User: The target is a bacterial antitoxin: MSYQQYIEIKAEKRFGQPCIINTRITVFDILTWLASGMSFNEIIEDYPEINEEHIKAALSFAAEREHVLRIAS
The starting design is a 90-residue minibinder: SNEYIEKIKKVLDKMEEDLEKFKEAIKKGPSSEEMNEMLKEFMKLAKEAMEALEEADGKIDEEILQELIDRSQDLMLEFLFRMILARMSQ

Modelled complex:
Amino acid sequence: MSYQQYIEIKAEKRFGQPCIINTRITVFDILTWLASGMSFNEIIEDYPEINEEHIKAALSFAAEREHVLRIAS
Amino acid sequence: SNEYIEKIKKVLDKMEEDLEKFKEAIKKGPSSEEMNEMLKEFMKLAKEAMEALEEADGKIDEEILQELIDRSQDLMLEFLFRMILARMSQ
Repeated sequence: MSYQQYIEIKAEKRFGQPCIINTRITVFDILTWLASGMSFNEIIEDYPEINEEHIKAALSFAAEREHVLRIAS
Repeated sequence: SNEYIEKIKKVLDKMEEDLEKFKEAIKKGPSSEEMNEMLKEFMKLAKEAMEALEEADGKIDEEILQELIDRSQDLMLEFLFRMILARMSQ
């Protein structure tokens, strides 16, 4: 599990939302694109600073946080 | 300061309501267009929540603001992740 190396949280960037490291692209941006039906290749073509590992990191971030919410409920 | 908190909570409550409606709707096998409409509605609320949170920054207790930010992010992650999974199952 290495998604943390791809994600940074900085108070001054995107209101502290988790971003892909060295970009202004948030985890939520990537998840929204996937939720709208975009493929990995379509995302990367539109945003060349994003690679497959970044997209996987965003998904891993979401999956881990959703798992925690189920345990807390 | 209570006014800011109440505004944020009302939007977050609506987001949670939309999430619950989505969780029921995916059991019926909604079309891609139906899912797109649910996504548009949810993301409109998410934008409203972000704007309300930004307006409250510096106006309410920092710990309370962070709790509301966390709740907003949790709702967004759950909705988006579940929608991604629903599309992949089709």
Where do they meet?

Advisor: The site combines a helical face of the target, including F28, L31 to S36 and L59 to L69, with loop residues such as F15, Q17 and G37. The binder lays helix 3 along that face, while helix 2 and neighboring residues gather around the target's F15. Every structure and binding outcome discussed here comes from computational prediction, not measurement.

User: What does M83R/I84R do to the binder?

Advisor: It is expected to reduce affinity sharply. In helix 3 of the starting design, M83 rests on the target's A35, and I84 sits among the target's L31, L34, A35 and L59. With the arginines, no reliable complex is predicted. Burying charge in this nonpolar patch is probably costly, though the two mutations cannot be judged separately.

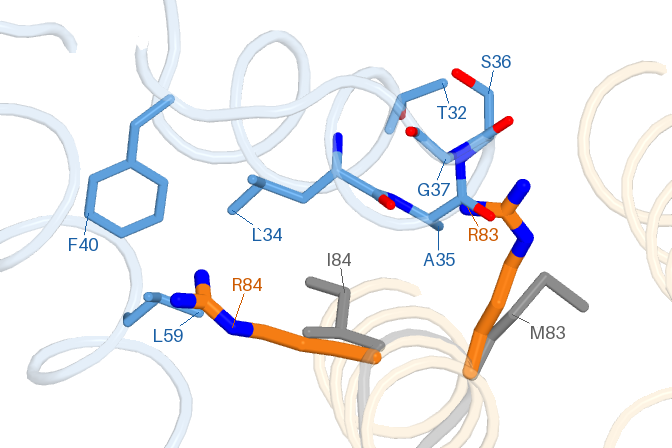
M83R/I84R laid onto the earlier design's pose near the target's L34, A35 and L59, with old side chains gray, new ones orange and target residues blue. Dashes in these pictures mark polar contacts in a single prediction; the text goes by what most predictions agree on, which may be fewer bonds.

User: And L80I, in the same helix?

Advisor: The predicted loss is large. L80 lies against the target's L31, and with isoleucine the binder's placement becomes uncertain. The two side chains are equally large and similarly hydrophobic, but isoleucine branches right beside the backbone, which may fit poorly here or strain the helix.

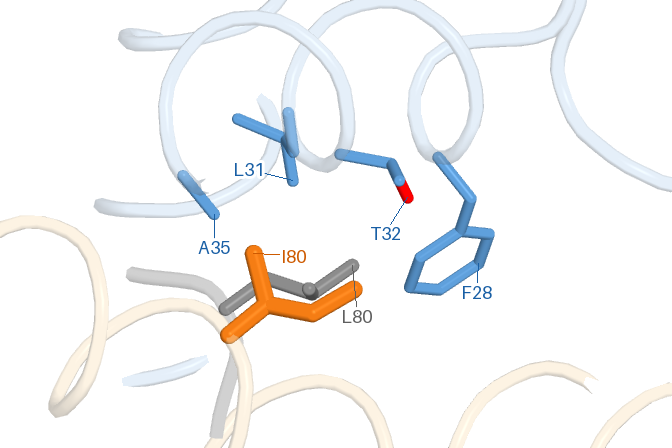
L80I beside the target's F28, L31, T32 and A35.

User: How does I69F/F81D fare?

Advisor: It is predicted to impair binding. At position 69, early in helix 3, phenylalanine keeps the contact with the target's F15 and adds Q17. Farther along, F81 covers the target's A62 and A63, whereas aspartate gives up that cover and brings a negative charge near the target's E66. The binder's I84 also loses the target's L59. The aspartate is the likelier cause, though it is not tested alone.

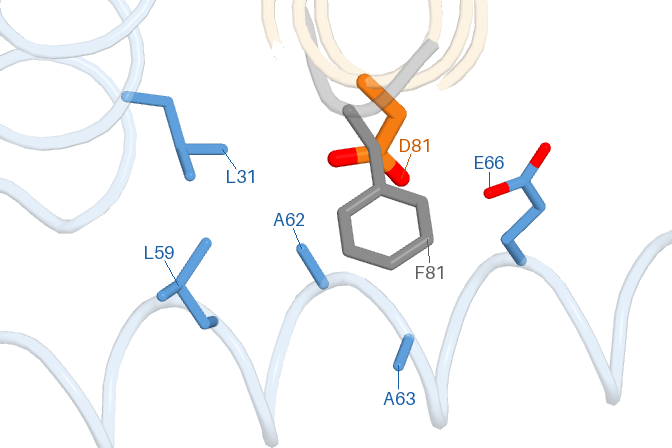
F81D near the target's A62, A63 and E66.

User: What about D70Y/R87T?

Advisor: This design is expected to reduce affinity. Position 70 in helix 3 only grazes the target's R65 with either side chain. R87, near the end of that helix, hydrogen-bonds to the backbone of the target's A35 and lies along A35, S36 and G37. Threonine hardly reaches A35, which suggests that it is too short.

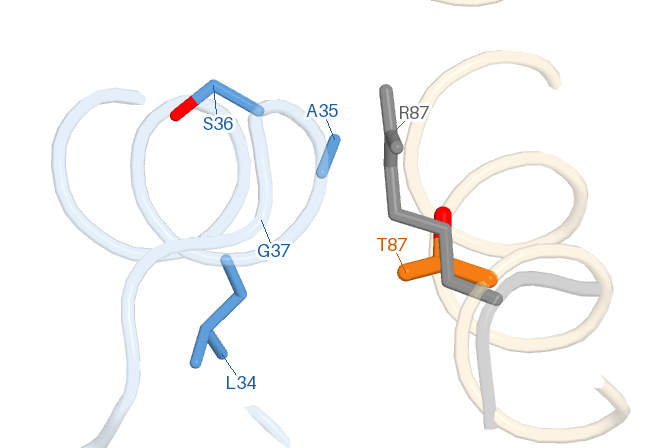
R87T beside the target's A35, S36 and G37.

User: And D74E/R87Q?

Advisor: The pair gives a predicted loss. D74 in helix 3 forms a salt bridge with the target's R65 and touches its L69, but the longer glutamate keeps only the L69 contact. Q87 retains the hydrogen bond to the target's A35 while giving up the surrounding packing. Either change could be responsible, and the starting design is still the best design so far.

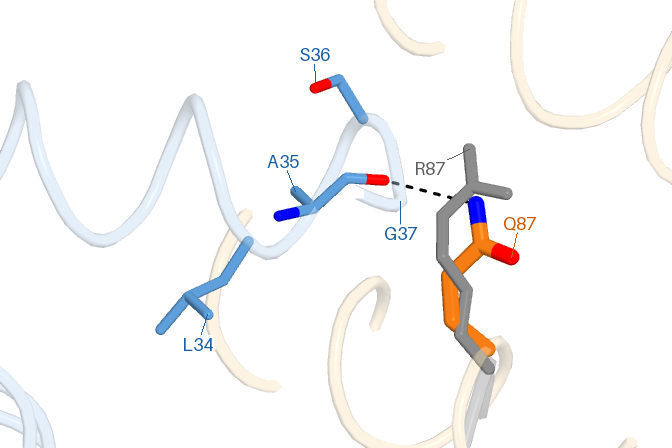
R87Q next to the target's A35, S36 and G37.

User: What happens with L53I/M83W?

Advisor: It is predicted to impair binding severely. I53 in helix 2 still meets the target's F15, and W83 still meets its A35. Nearby, however, the binder's L39 loses the target's S36, I84 loses the target's L59, and R87 loses its backbone hydrogen bond. The bulky tryptophan may prop this end of the interface open, although L53I could contribute.

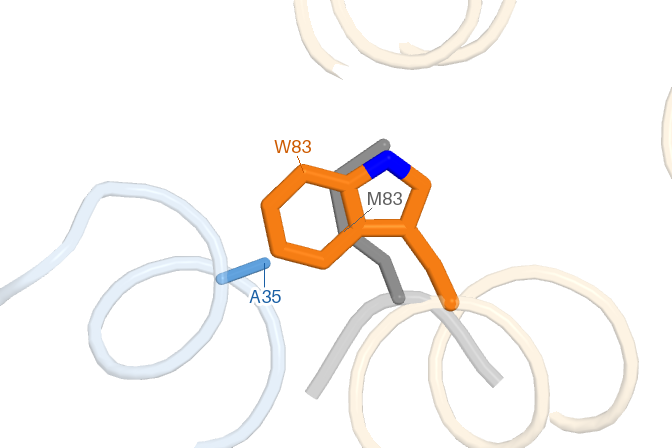
M83W against the target's A35.

User: What does L77T do?

Advisor: It is expected to enhance affinity, and this becomes the best design so far. L77, midway along helix 3, contacts the target's F28, F61, A62 and R65, while threonine keeps just A62 and R65. Losing contacts does not itself explain a gain. Possibly leucine crowds this spot and a smaller side chain lets the helix settle.

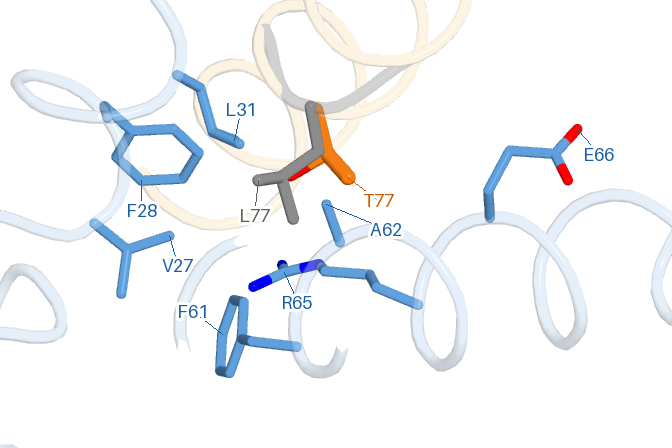
L77T among the target's F28, F61, A62 and R65.

User: With T77 carried forward, how does D70Y/F81L compare?

Advisor: Predicted binding is about the same, so neither mutation is kept. Y70 remains at the fringe of the target's R65. F81 now touches the target's A62, A63 and E66, and leucine holds on to A62 and E66, though the binder's I84 slips off the target's L59. A nonpolar side chain without a ring seems adequate at 81.

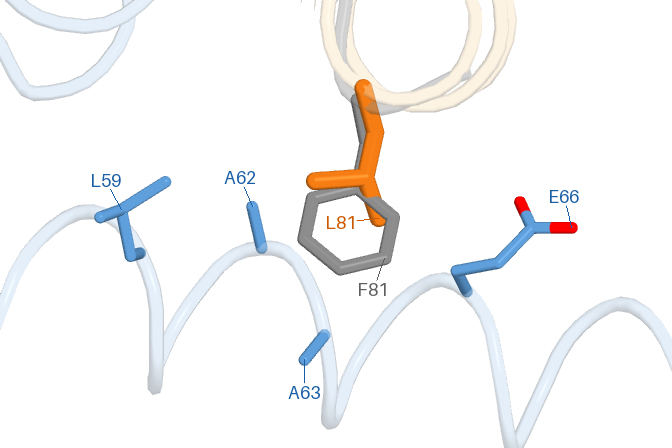
F81L near the target's L59, A62, A63 and E66.

User: And T77V?

Advisor: No real change in affinity is expected, and T77 stays. Valine has threonine's shape with a methyl in place of the hydroxyl, and it adds the target's F28 and E66 to the contacts with A62 and R65. Since both do equally well, compact size probably matters more here than polarity.

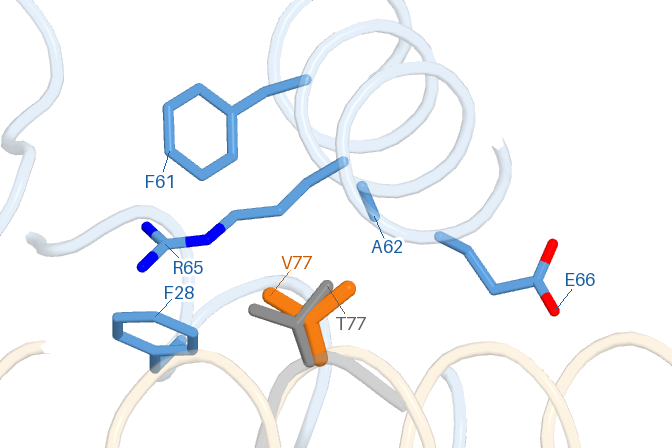
T77V among the target's F28, A62, R65 and E66.

User: What about E54D/R87Y?

Advisor: A large loss is predicted, with no dependable binding arrangement. In the best design so far, E54 in helix 2 leans on the target's F15, and R87 holds the target's A35 and S36. Aspartate has less reach than glutamate, and a rigid tyrosine ring may not fit where arginine can bend, but the two effects cannot be separated.

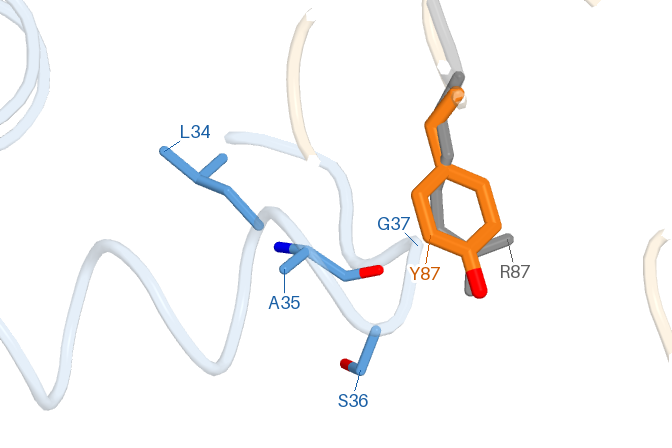
R87Y laid onto the earlier design's pose beside the target's A35, S36 and G37.

User: How does E54Q/L65Q do?

Advisor: It leaves predicted affinity essentially unchanged and is not kept. Q54 lies against the target's F15 as glutamate does, suggesting that this contact needs no charge. The binder's L65, in helix 3, has no consistent contact with the target, and glutamine there only brushes F15.

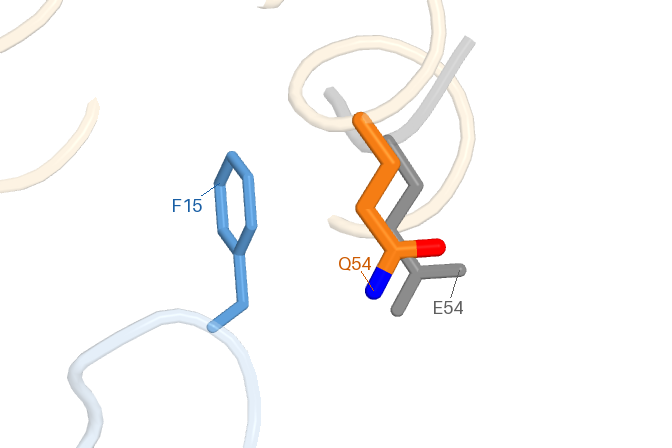
E54Q next to the target's F15.

User: And D70E?

Advisor: The prediction is neutral, so D70 stays. Aspartate scarcely meets the target's R65, whereas the glutamate design forms a hydrogen bond with it involving the backbone. That bond brings no evident benefit, perhaps because water competes for it at the edge of the interface.

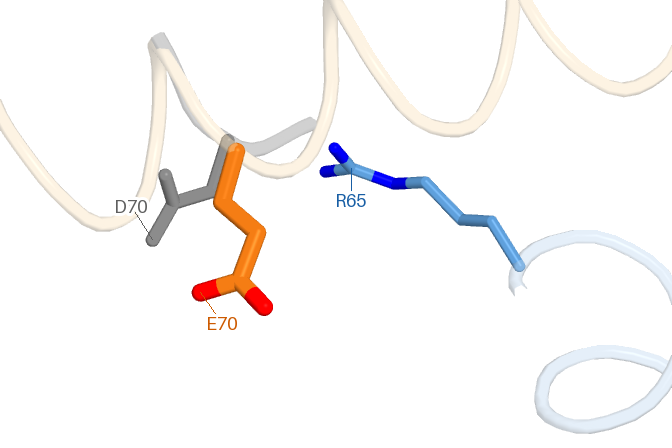
D70E near the target's R65.

User: What does M50A/I84R do?

Advisor: It is expected to reduce affinity greatly, and the complex can no longer be modelled with confidence. M50 in helix 2 covers the target's F15 and Q17, which alanine is probably too short to do. Arginine again replaces I84 in the hydrophobic patch around the target's L31, L34 and L59. Both designs with R84 show large predicted losses, which points to buried charge, although each has a second mutation.

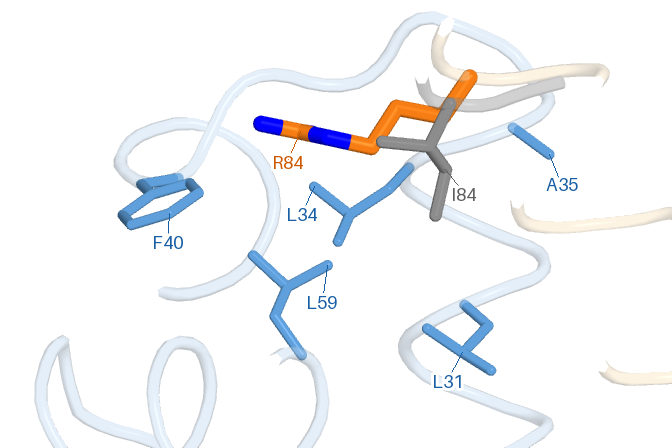
I84R among the target's L31, L34, A35 and L59.

User: What about R87T alone?

Advisor: It is predicted to impair binding. The hydrogen bond to the target's A35 and the packing along A35 and S36 give way to a glancing touch on A35. This supports the idea that threonine lacks the reach, and it could account for the earlier result with D70Y/R87T.

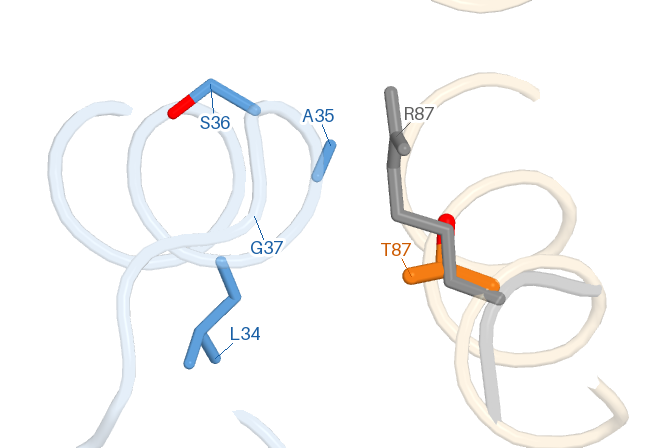
R87T by the target's A35 and S36.

User: And D57L/R82F?

Advisor: The result is a predicted loss. D57, in the loop after helix 2, rests against the target's F15, while leucine makes only faint contact. R82 in helix 3 forms a salt bridge with the target's E66, though it also sits near the target's positive R70. Phenylalanine engages neither. Losing the salt bridge is a plausible cause, but so is disturbing the loop.

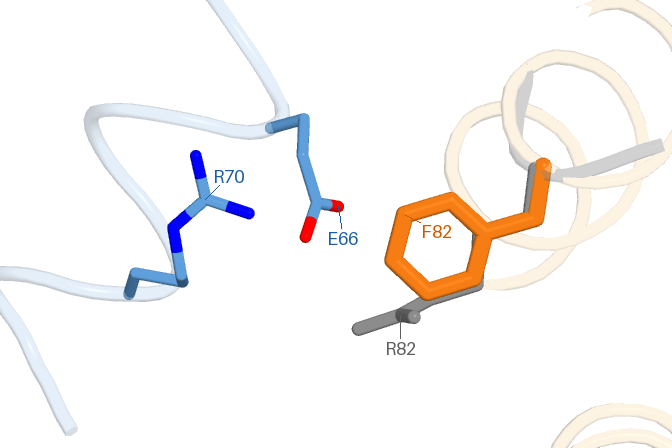
R82F near the target's E66 and R70.

User: How does E78L/M83A fare?

Advisor: This design is expected to enhance affinity, and both mutations join T77 in the best design so far. E78 in helix 3 puts a negative charge close to the target's E66, and leucine replaces that likely repulsion with nonpolar contact against the target's E66 and L69. A83 hardly touches the target's A35, but may leave room for the binder's R87, which now reaches the target's G37. The binder's Q73 loses a hydrogen bond to the target's R65, while R82 is no longer close to the target's R70. Neither mutation can take the credit alone.

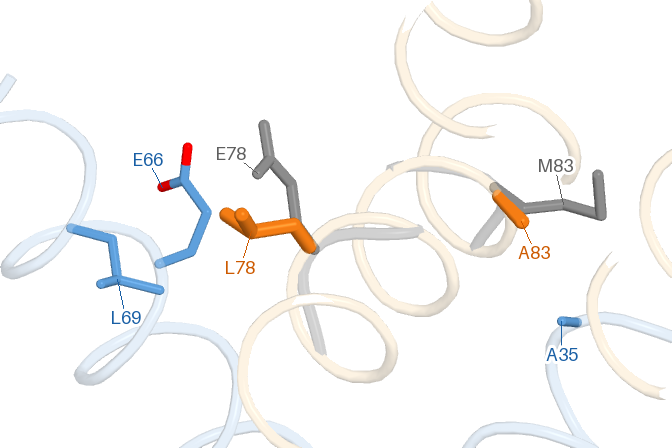
E78L/M83A beside the target's A35, E66 and L69.

User: On that background, what does K47E/F81L do?

Advisor: Binding is predicted to stay about level, and the pair is not adopted. Position 47 in helix 2 makes no lasting target contact with either charge. L81 again keeps the target's A62 and E66 but loses A63. The binder's D70 and Q73 gain hydrogen bonds with the target's R65, which may offset the loss of R82's salt bridge and of some packing by I84 and R87.

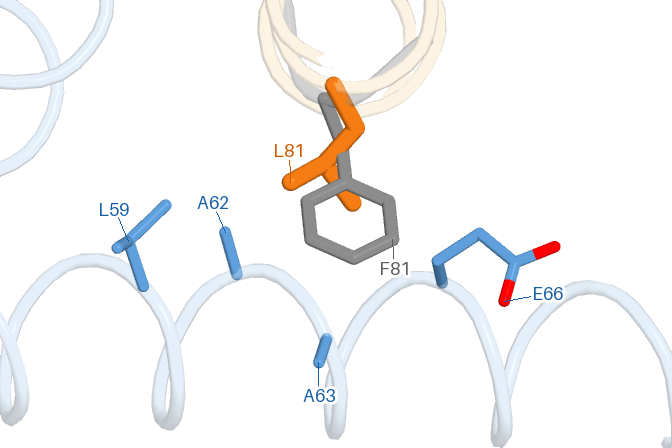
F81L beside the target's A62, A63 and E66.

User: And L80Y?

Advisor: Little change in affinity is expected, so L80 stays. Tyrosine keeps the contact with the target's L31 and extends to T32. As this much larger residue is tolerated, the trouble with isoleucine probably lies in its branching beside the backbone.

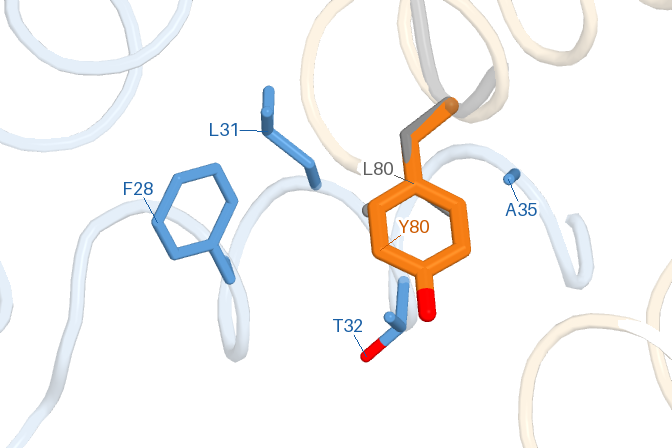
L80Y against the target's L31 and T32.

User: What about R87Q alone?

Advisor: It brings neither a predicted gain nor a loss, and R87 stays. Glutamine touches only the target's G37 and gives up the hydrogen bond to A35, so that bond appears dispensable in this background. Glutamine may simply reach far enough where threonine does not. The result also casts suspicion on D74E in the earlier pair, though the backgrounds differ.

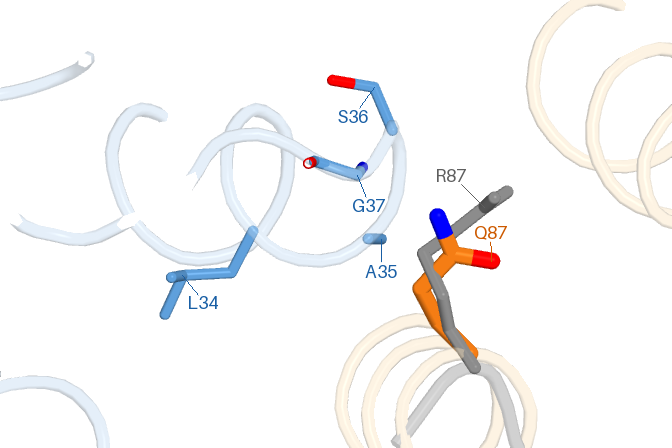
R87Q near the target's A35, S36 and G37.

User: Which design is best overall?

Advisor: It is the one carrying L77T/E78L/M83A, with a confidently modelled interface and a large predicted gain over the start.
Its sequence is: SNEYIEKIKKVLDKMEEDLEKFKEAIKKGPSSEEMNEMLKEFMKLAKEAMEALEEADGKIDEEILQELIDRSQDLMTLFLFRAILARMSQ

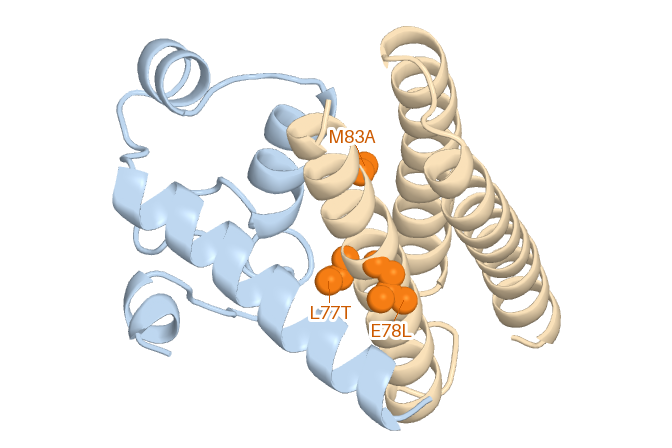
The whole final complex, with the target pale blue, the binder pale orange and side chains that differ from the start as orange spheres.

User: What does this target want from a binder?

Advisor: The predictions favor a closely fitting, largely nonpolar face on helix 3. That means I84 in the target's patch of L31, L34, A35 and L59, leucine or tyrosine at 80 against the target's L31, phenylalanine or leucine at 81 over its A62, and a compact threonine or valine at 77. Leucine at 78 and alanine at 83 are favored as a pair.

Around that core, they favor keeping D74 and R82 opposite the target's R65 and E66, and a long, flexible arginine or glutamine at 87. The binder's M50, L53, E54, D57 and I69 surround the target's F15, with glutamine also tolerated at 54. Positions 47, 65 and 70 appear permissive.

The clearest things to avoid are isoleucine at 80 and threonine at 87, each a predicted loss on its own. On the less certain evidence of paired mutations, the predictions also disfavor charge at 84, bulk at 83, tyrosine at 87 and acidic side chains facing the target's E66.